Biochemist: The target is an ACT domain-containing protein from Archaea.

Target sequence: MPTMTEELTLAKMVTISPNQPIKLPPEFTQTLGKQNAILILSKTSNEARIIPTESPETIKITITIDKLSQKFLRDLGSIIVKNKVNFLYTTGLCRKGKLCYYEGYIDKSQLKTNLETFKSEIEKIEGVKSVDAVTIKLDEA

Starting minibinder: SEREALDQFLLRVIKNFLRGVDLDDKEEFRRLAKIFEAFKEEMERRGGPSPSIKRLIREIERLIEEIEREMRAAQ

Modelled complex:
């Protein structure tokens, strides 16, 4: 029977142990259904997120930059908008006295442009030291 | 719109880097804050941000204030 209250979230305690996989609770998987997702762990906060994807492949772009600047952000934004890229997730970190790192995750089915061309456009931005692109695929069982 | 998508992207990137800023790295914090202020001024010159962009701006302003408080407490 329907509840008398509305619930915006589902929550369950889990235990994380080395060398042991974590199973999503059945209530979560029943609600979400069968679909692909990218699982991302933040190494700085130890928070994990699961983001549904349309395809079984996700592209991770990592941009290494000398220093953040208004020009860099504008140039990058122009490329992102021009190519109609929709990031599933992004994060950034600058290390004191060193470089800045920007990461973006793209559902491969959503990338309409050639990846090498896209990567090359970003590499040309002033202050970019490198651009790395890795395709993340489902593990084979 | 294309302009709104660009504004959202720029602000979200700034927010991402602010969330990770090292409290001992006052120079990087000031750089991020200056970049944020420059974009705000640009948006005002173009007739002001949309309501959704205003909400994101307020979120970043609150984040900057919180970081400032934390930096003062850390000496």
């Amino acid at each position: 029977m329907p509840t008398m209250t509305e619930e915006l979230t589902l929550a369950k305690m889990v235990t994380i142990s080395p060398n042991q996989p974590i199973k999503l609770p059945p209530e979560f998987t029943q609600t979400l259904g069968k679909q692909n997702a990218i699982l991302i762990l933040s190494k700085t906060s130890n928070e994990a997120r699961i983001i549904p994807t349309e395809s079984p492949e996700t592209i991770k772009i990592t941009i290494t930059i000398d220093k953040l600047s208004q020009k860099f952000l504008r140039d990058l934004g122009s490329i992102i908008v021009k190519n109609k890229v929709n990031f599933l997730y992004t994060t950034g970190l600058c290390r004191k006295g060193k470089l800045c790192y920007y990461e973006g995750y793209i559902d491969k089915s959503q990338l309409k442009t050639n990846l090498e061309t896209f990567k090359s456009e970003i590499e040309k931005i002033e202050g970019v030291k490198s651009v790395d692109a890795v395709t993340i695929k489902l593990d084979e069982a | 719109s294309e302009r709104e998508a660009l504004d959202q992207f720029l602000l979200r990137v700034i927010k991402n880097f602010l969330r990770g800023v090292d409290l001992d790295d006052k120079e990087e914090f000031r750089r991020l804050a200056k970049i944020f202020e420059a974009f705000k001024e640009e948006m005002e010159r173009r007739g002001g941000p949309s309501p959704s962009i205003k909400r994101l701006i307020r979120e970043i302003e609150r984040l900057i204030e919180e970081i400032e408080r934390e930096m003062r407490a850390a000496q």

Structural biologist: All structures and binding effects here are inferred by computation, not observed.

Biochemist: The first trial makes binder mutations D25Y and E28D. Loop residue D25 touches target K96, and E28 in helix 2 rests on target C94. Evaluate the effect on affinity.

Structural biologist: No discernible effect is predicted. Y25 still meets K96, while the shorter D28 only grazes C94 and its neighbours, suggesting that close contact there matters little.

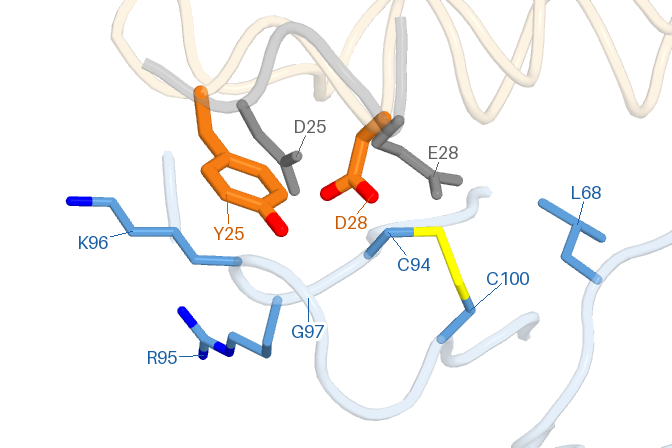
Binder D25Y and E28D near target C94 and K96, with old side chains gray, new ones orange and target residues blue. Each close-up shows one of several predicted models, with close polar atoms joined by dashes; the text follows the consensus of the predictions, so the two can differ.

Biochemist: Would I regret ordering D25->S with E28->T, at those same contacts?

Structural biologist: Not really; predicted binding is about unchanged. S25 hardly reaches target K96, and T28 stays on C94. Neither acidic group seems essential.

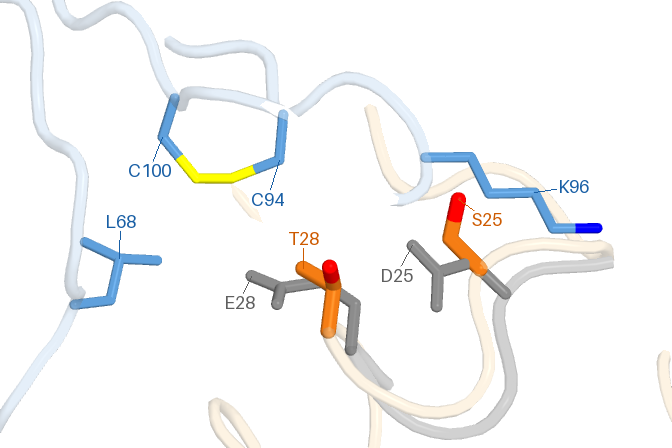
Binder D25S and E28T near target C94 and K96.

Biochemist: Binder F9, in helix 1, lies against target L76, G77, I80, F87 and Y102, and loop residue D24 hydrogen-bonds through its backbone to target K96. How does F9->D with D24->A change affinity?

Structural biologist: It probably lowers it sharply. Neither new residue holds a steady contact, and binder L10 and V13 leave target L73. I suspect F9D, since a small carboxylate can't fill a greasy patch and is costly to strip of water, but D24A may contribute.

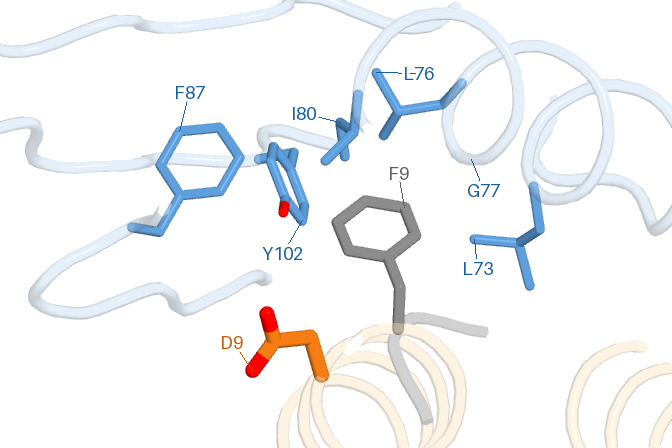
Binder F9D with target L76, I80, F87 and Y102.

Biochemist: In binder helix 1, L6 touches target G77 and G20 skims target L93. True or false: L6->Y with G20->N binds less tightly than the parent sequence.

Structural biologist: False; it is predicted to bind more tightly, and becomes the parent sequence. Y6 spreads over target R74, G77 and V81. N20 hydrogen-bonds to target T44, T91 and the G92 backbone. Glycine 77 leaves room for a ring, and asparagine offers polar groups the old binder glycine lacked, so either could explain the gain.

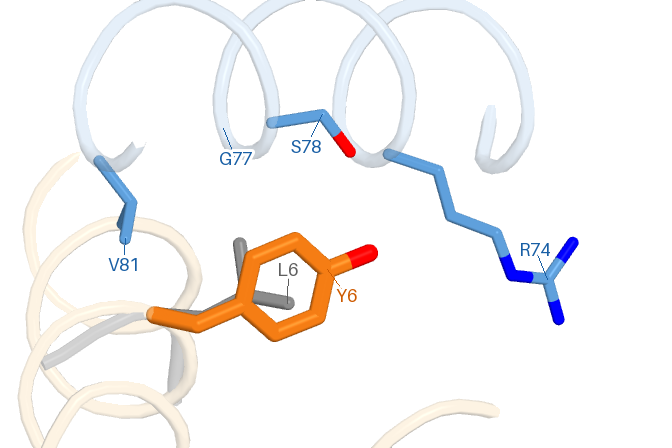
Binder L6Y with target R74, G77, S78 and V81.

Biochemist: Next come A5->L, F17->W and E28->K. In binder helix 1, A5 grazes target V81, and F17 nestles among target L68, G92, L93, C94, Y101 and Y102. E28 touches C94. Up, down or flat?

Structural biologist: Down, in the prediction. W17 reaches further, to target I65, F72 and L73, and hydrogen-bonds to the Y101 backbone. L5 still grazes V81, and K28 adds target C100. Binder N20 loses its bond to T91, so the larger ring may disturb the fit, though no mutation is isolated.

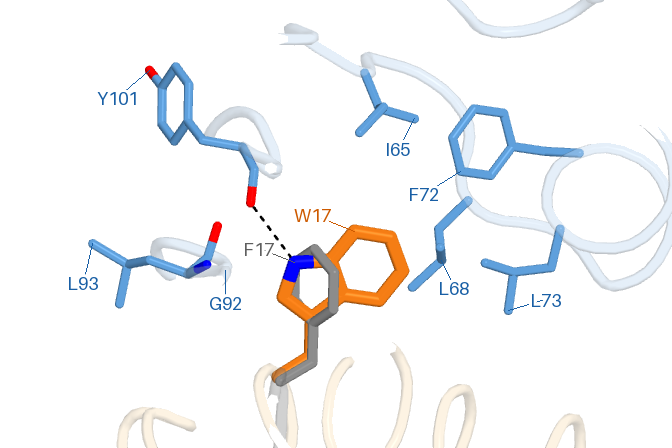
Binder F17W with target I65, L68, F72, L73 and Y101.

Biochemist: Binder Y6 covers target R74, G77 and V81, and N16 in helix 1 hydrogen-bonds to target T90. Is Y6->R with N16->D a poorer binder?

Structural biologist: No, it is modelled as equivalent. R6 keeps only G77, while D16 bonds to both T90 and Y102, and binder R12 also bonds to T90. These polar gains might offset the lost ring.

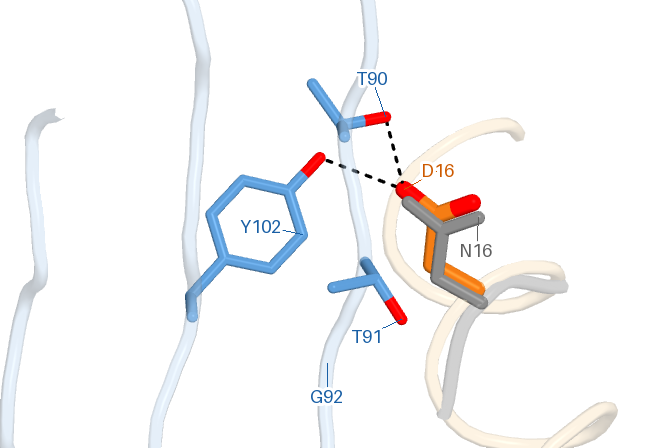
Binder N16D with target T90, T91, G92 and Y102.

Biochemist: Evaluate E2->V, N16->H and E28->M. Binder E2 sits early in helix 1 against target V81, N16 bonds to T90, and E28 touches C94.

Structural biologist: Computed affinity hardly moves. V2 only brushes V81, H16 keeps the T90 bond, and M28 stays on C94. Histidine apparently serves the threonine about as well as asparagine does.

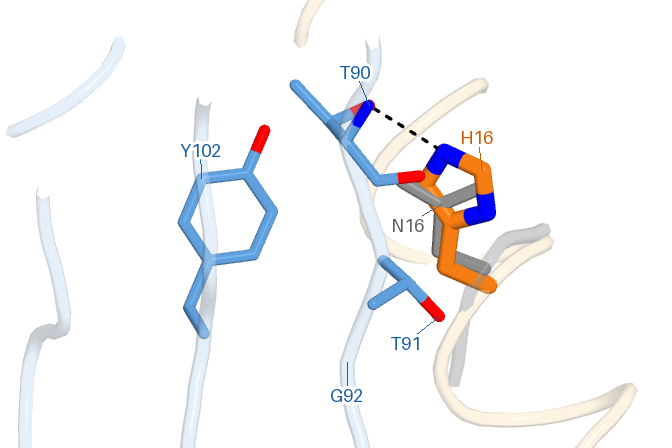
Binder N16H with target T90 and T91.

Biochemist: Would I regret S1->N, V13->A and N16->D? The binder's terminal S1 has no steady contact, V13 in helix 1 touches target L73 and Y102, and N16 bonds to T90.

Structural biologist: No, predicted binding improves, and this becomes the parent sequence. N1 stays free, A13 touches just Y102, and D16 keeps the T90 bond. In binder helix 2, R31 gains a hydrogen bond to the target L68 backbone and I35 meets target Q70. A smaller residue at 13 may let the helices settle better, but the credit can't be divided.

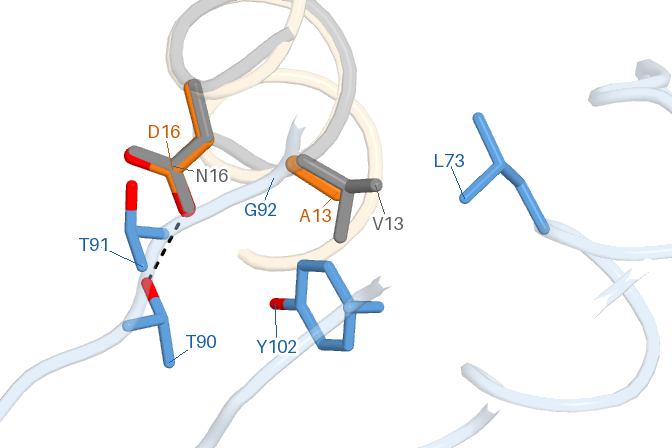
Binder V13A and N16D with target L73, T90 and Y102.

Biochemist: How does E28->Q with K54->R change affinity? Binder E28 touches target C94, while K54 in helix 3 has no steady partner.

Structural biologist: It probably leaves it unchanged. Q28 keeps C94 and R54 stays off the target. Binder R31 loses its new bond, so that bond alone seems not to be decisive.

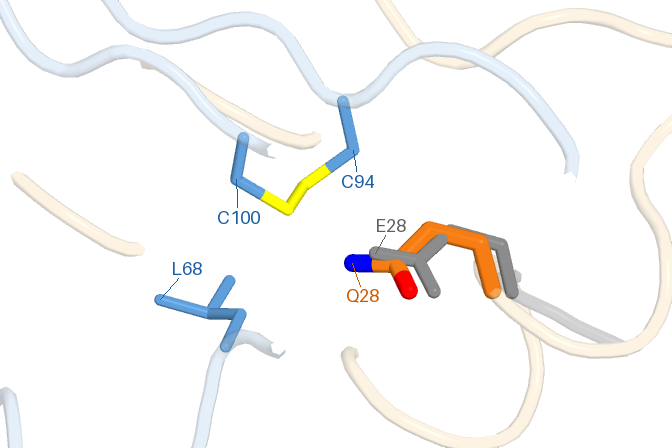
Binder E28Q with target L68, C94 and C100.

Biochemist: Binder F9 lies on target L76, G77, I80 and Y102, D16 bonds to T90, and E28 touches C94. True or false: F9->D, D16->E and E28->S together weaken binding.

Structural biologist: True, and the predicted loss is large. D9 only skims target I80 and V81, E16 touches T91 without the T90 bond, and S28 scarcely reaches C94. Losing the ring at 9 is again my main suspect, perhaps compounded by the change at 16.

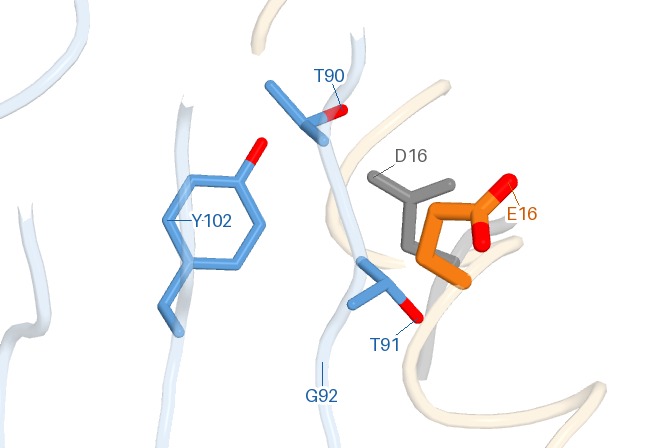
Binder D16E with target T90, T91 and Y102.

Biochemist: Now E2->T, I14->M and R19->E, all in binder helix 1. E2 touches target V81, I14 grazes L68 and L73, and R19 sits near the like-charged target R49. Up, down or flat?

Structural biologist: Flat, as modelled. T2 keeps V81, M14 grazes L73, and E19 finds no steady partner. Removing the possible repulsion brings no evident reward, perhaps because water already screens it.

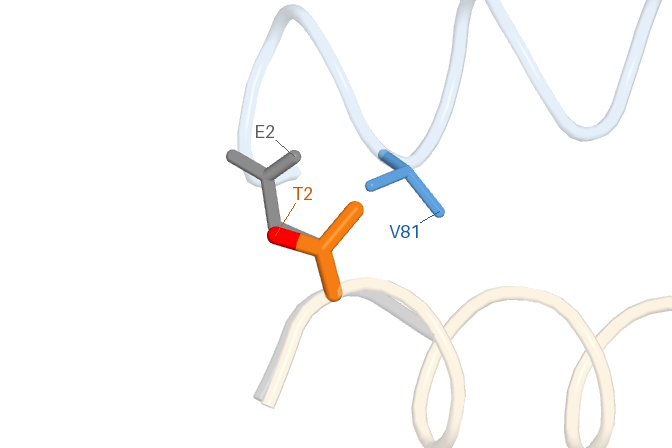
Binder E2T beside target V81.

Biochemist: Is the variant with I14->T, E28->Q and F29->I a poorer binder? I14 brushes target L68 and L73, E28 touches C94, and F29 in helix 2 has no steady target contact.

Structural biologist: No, it is expected to be equivalent. T14 brushes L73, Q28 keeps C94, and I29 stays clear. These positions probably contribute too little for the swaps to register.

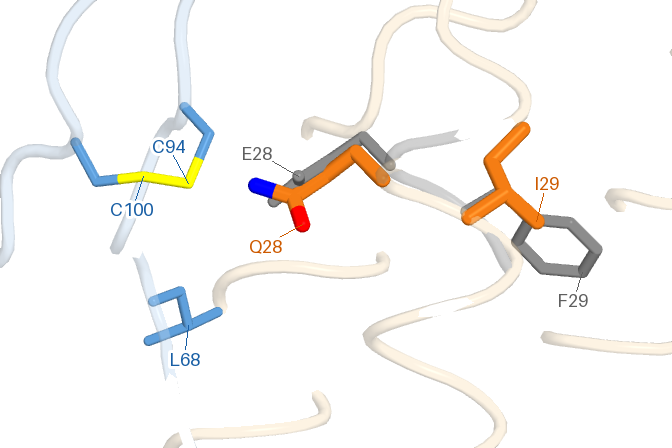
Binder E28Q and F29I with target L68, C94 and C100.

Biochemist: Evaluate Y6->E with F9->D. Binder Y6 now covers target R74, G77, S78 and V81, beside F9 on L76, G77, I80 and Y102.

Structural biologist: Predicted affinity decreases. E6 hydrogen-bonds to S78 and touches V81, while D9 keeps only I80. Two carboxylates likely make a poor cover for this largely nonpolar face of the target helix. The contacts don't establish why the loss is milder than in the earlier F9D trials.

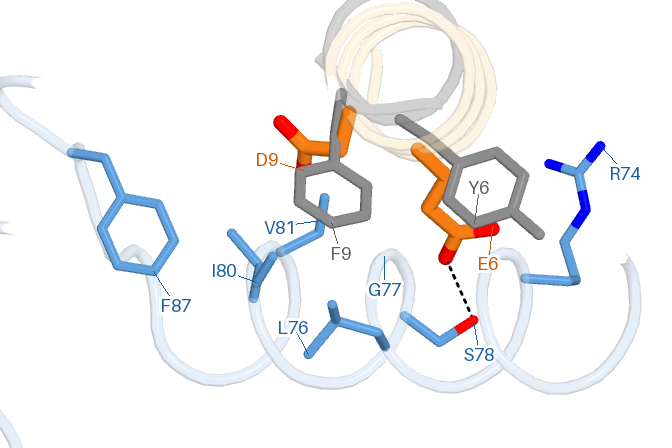
Binder Y6E and F9D with target L76, G77, S78, I80 and V81.

Biochemist: Would I regret F17->L with D24->V? Binder F17 sits among target L68, G92 through C94, Y101 and Y102, and D24 now just grazes K96.

Structural biologist: Probably; computed binding gets worse. L17 keeps L68, G92 and L93 but loses C94 and both tyrosines, and V24 has no steady contact. Leucine is hydrophobic, but may lack the reach and flat shape this pocket suits.

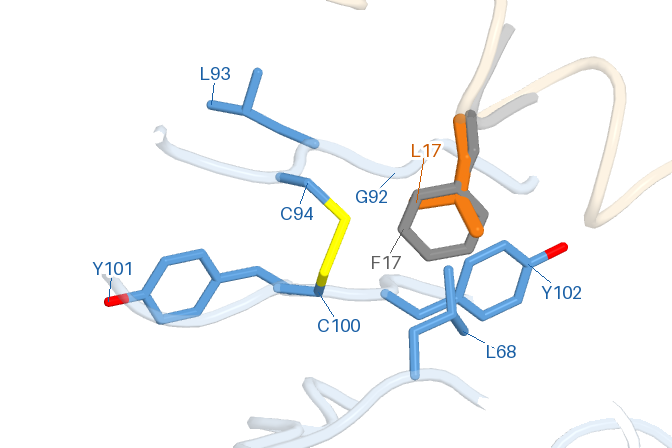
Binder F17L with target L68, L93, C94, Y101 and Y102.

Biochemist: How do D24->E, E28->M and M43->I change affinity? Binder D24 grazes target K96, E28 touches C94, and M43 in helix 2 has no steady target contact.

Structural biologist: They probably leave it about the same. E24 makes a backbone hydrogen bond to K96, M28 keeps C94, and I43 stays off the target. A bond from a loop at the rim may be worth little.

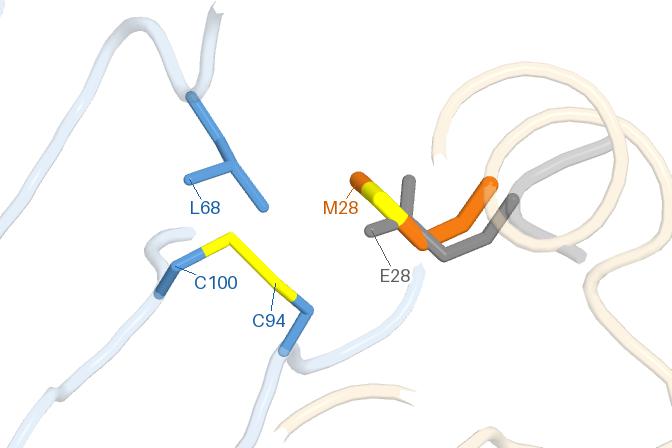
Binder E28M with target L68, C94 and C100.

Biochemist: True or false: Y6->S, F17->Y and D25->W together weaken binding. Binder Y6 spans target R74 to V81, F17 occupies the pocket by L68 and Y101, and D25 touches K96.

Structural biologist: True, by the predictions. S6 hardly reaches the target helix. Y17 keeps the pocket contacts and adds a bond to the Y101 backbone, and W25 lies on target C94, R95 and K96. Lost cover at 6 or the cost of burying a hydroxyl at 17 could outweigh those additions.

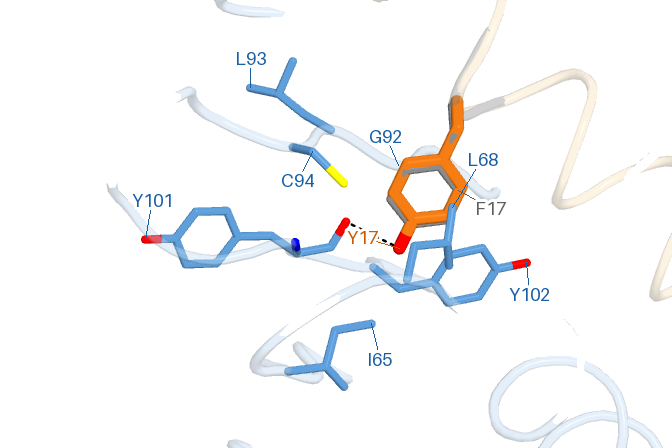
Binder F17Y with target L68, L93, Y101 and Y102.

Biochemist: Up, down or flat for A13->D with D16->E? Binder A13 touches target Y102, and D16 bonds to T90.

Structural biologist: Predicted binding goes down. D13 hydrogen-bonds to T90 and Y102, and E16 shifts its bond to T91. But D13 also presses a charge against target L73, and binder F17 loses Y101. The new bonds may not repay the cost of burying that carboxylate.

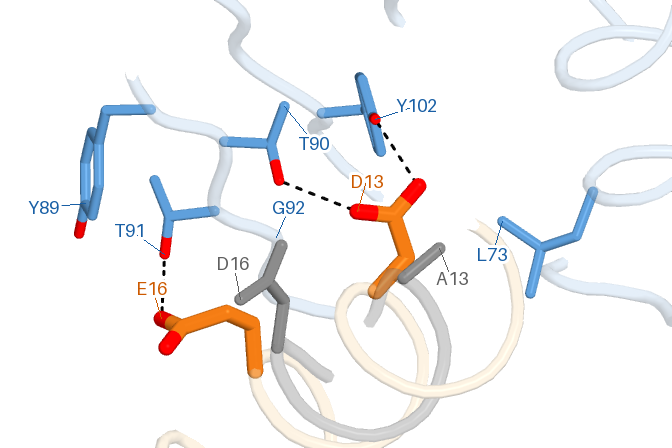
Binder A13D and D16E with target L73, T90, T91 and Y102.

Biochemist: Do D7->F, R19->D and E28->M make a poorer binder? D7 in helix 1 has no steady target contact, R19 is near target R49, and E28 touches C94.

Structural biologist: No, an equivalent one is predicted. Neither F7 nor D19 engages the target, and M28 stays on C94. An added ring presumably offers little without a surface to meet.

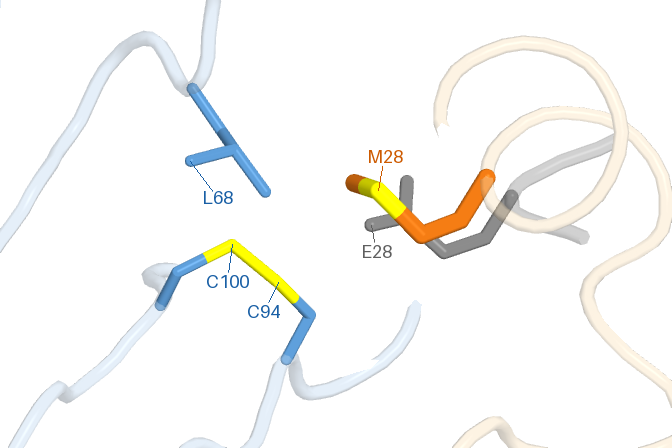
Binder E28M beside target L68, C94 and C100.

Biochemist: Which design comes out best overall?

Structural biologist: The parent sequence from trial 8, carrying S1N, L6Y, V13A, N16D and G20N. It is predicted to bind better than the start, with a confidently modelled interface.

Final sequence: NEREAYDQFLLRAIKDFLRNVDLDDKEEFRRLAKIFEAFKEEMERRGGPSPSIKRLIREIERLIEEIEREMRAAQ

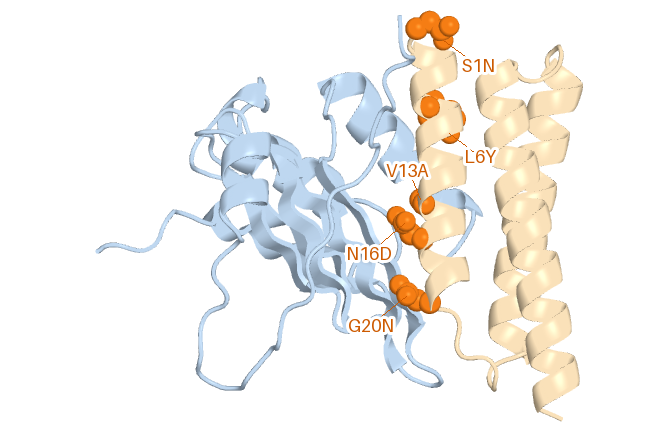
The final complex, with the target pale blue, the binder pale orange and side chains that differ from the start as orange spheres.

Biochemist: So what does this target want from a binder?

Structural biologist: The predictions favor phenylalanine at binder 9, against target L76, I80 and Y102, and at 17, in the pocket by L68, L93 and Y101. They also favor tyrosine at 6 over target G77, a small nonpolar residue at 13, a compact hydrogen-bonding residue at 16 for target T90, and asparagine at 20 for T44, T91 and G92. Binder L10, I35 and F39 add nonpolar contact around target L68 and L73, and E42 forms a salt bridge with R74, though none of them is varied. Binder positions 2, 14, 19, 24, 25 and 28 look tolerant.

The predictions disfavor aspartate at 9 most clearly. Aspartate at 13, glutamate at 16, serine or glutamate at 6, and leucine, tyrosine or tryptophan at 17 also appear only in variants predicted to bind less well. Since mutations always come in groups, each preference is an inference.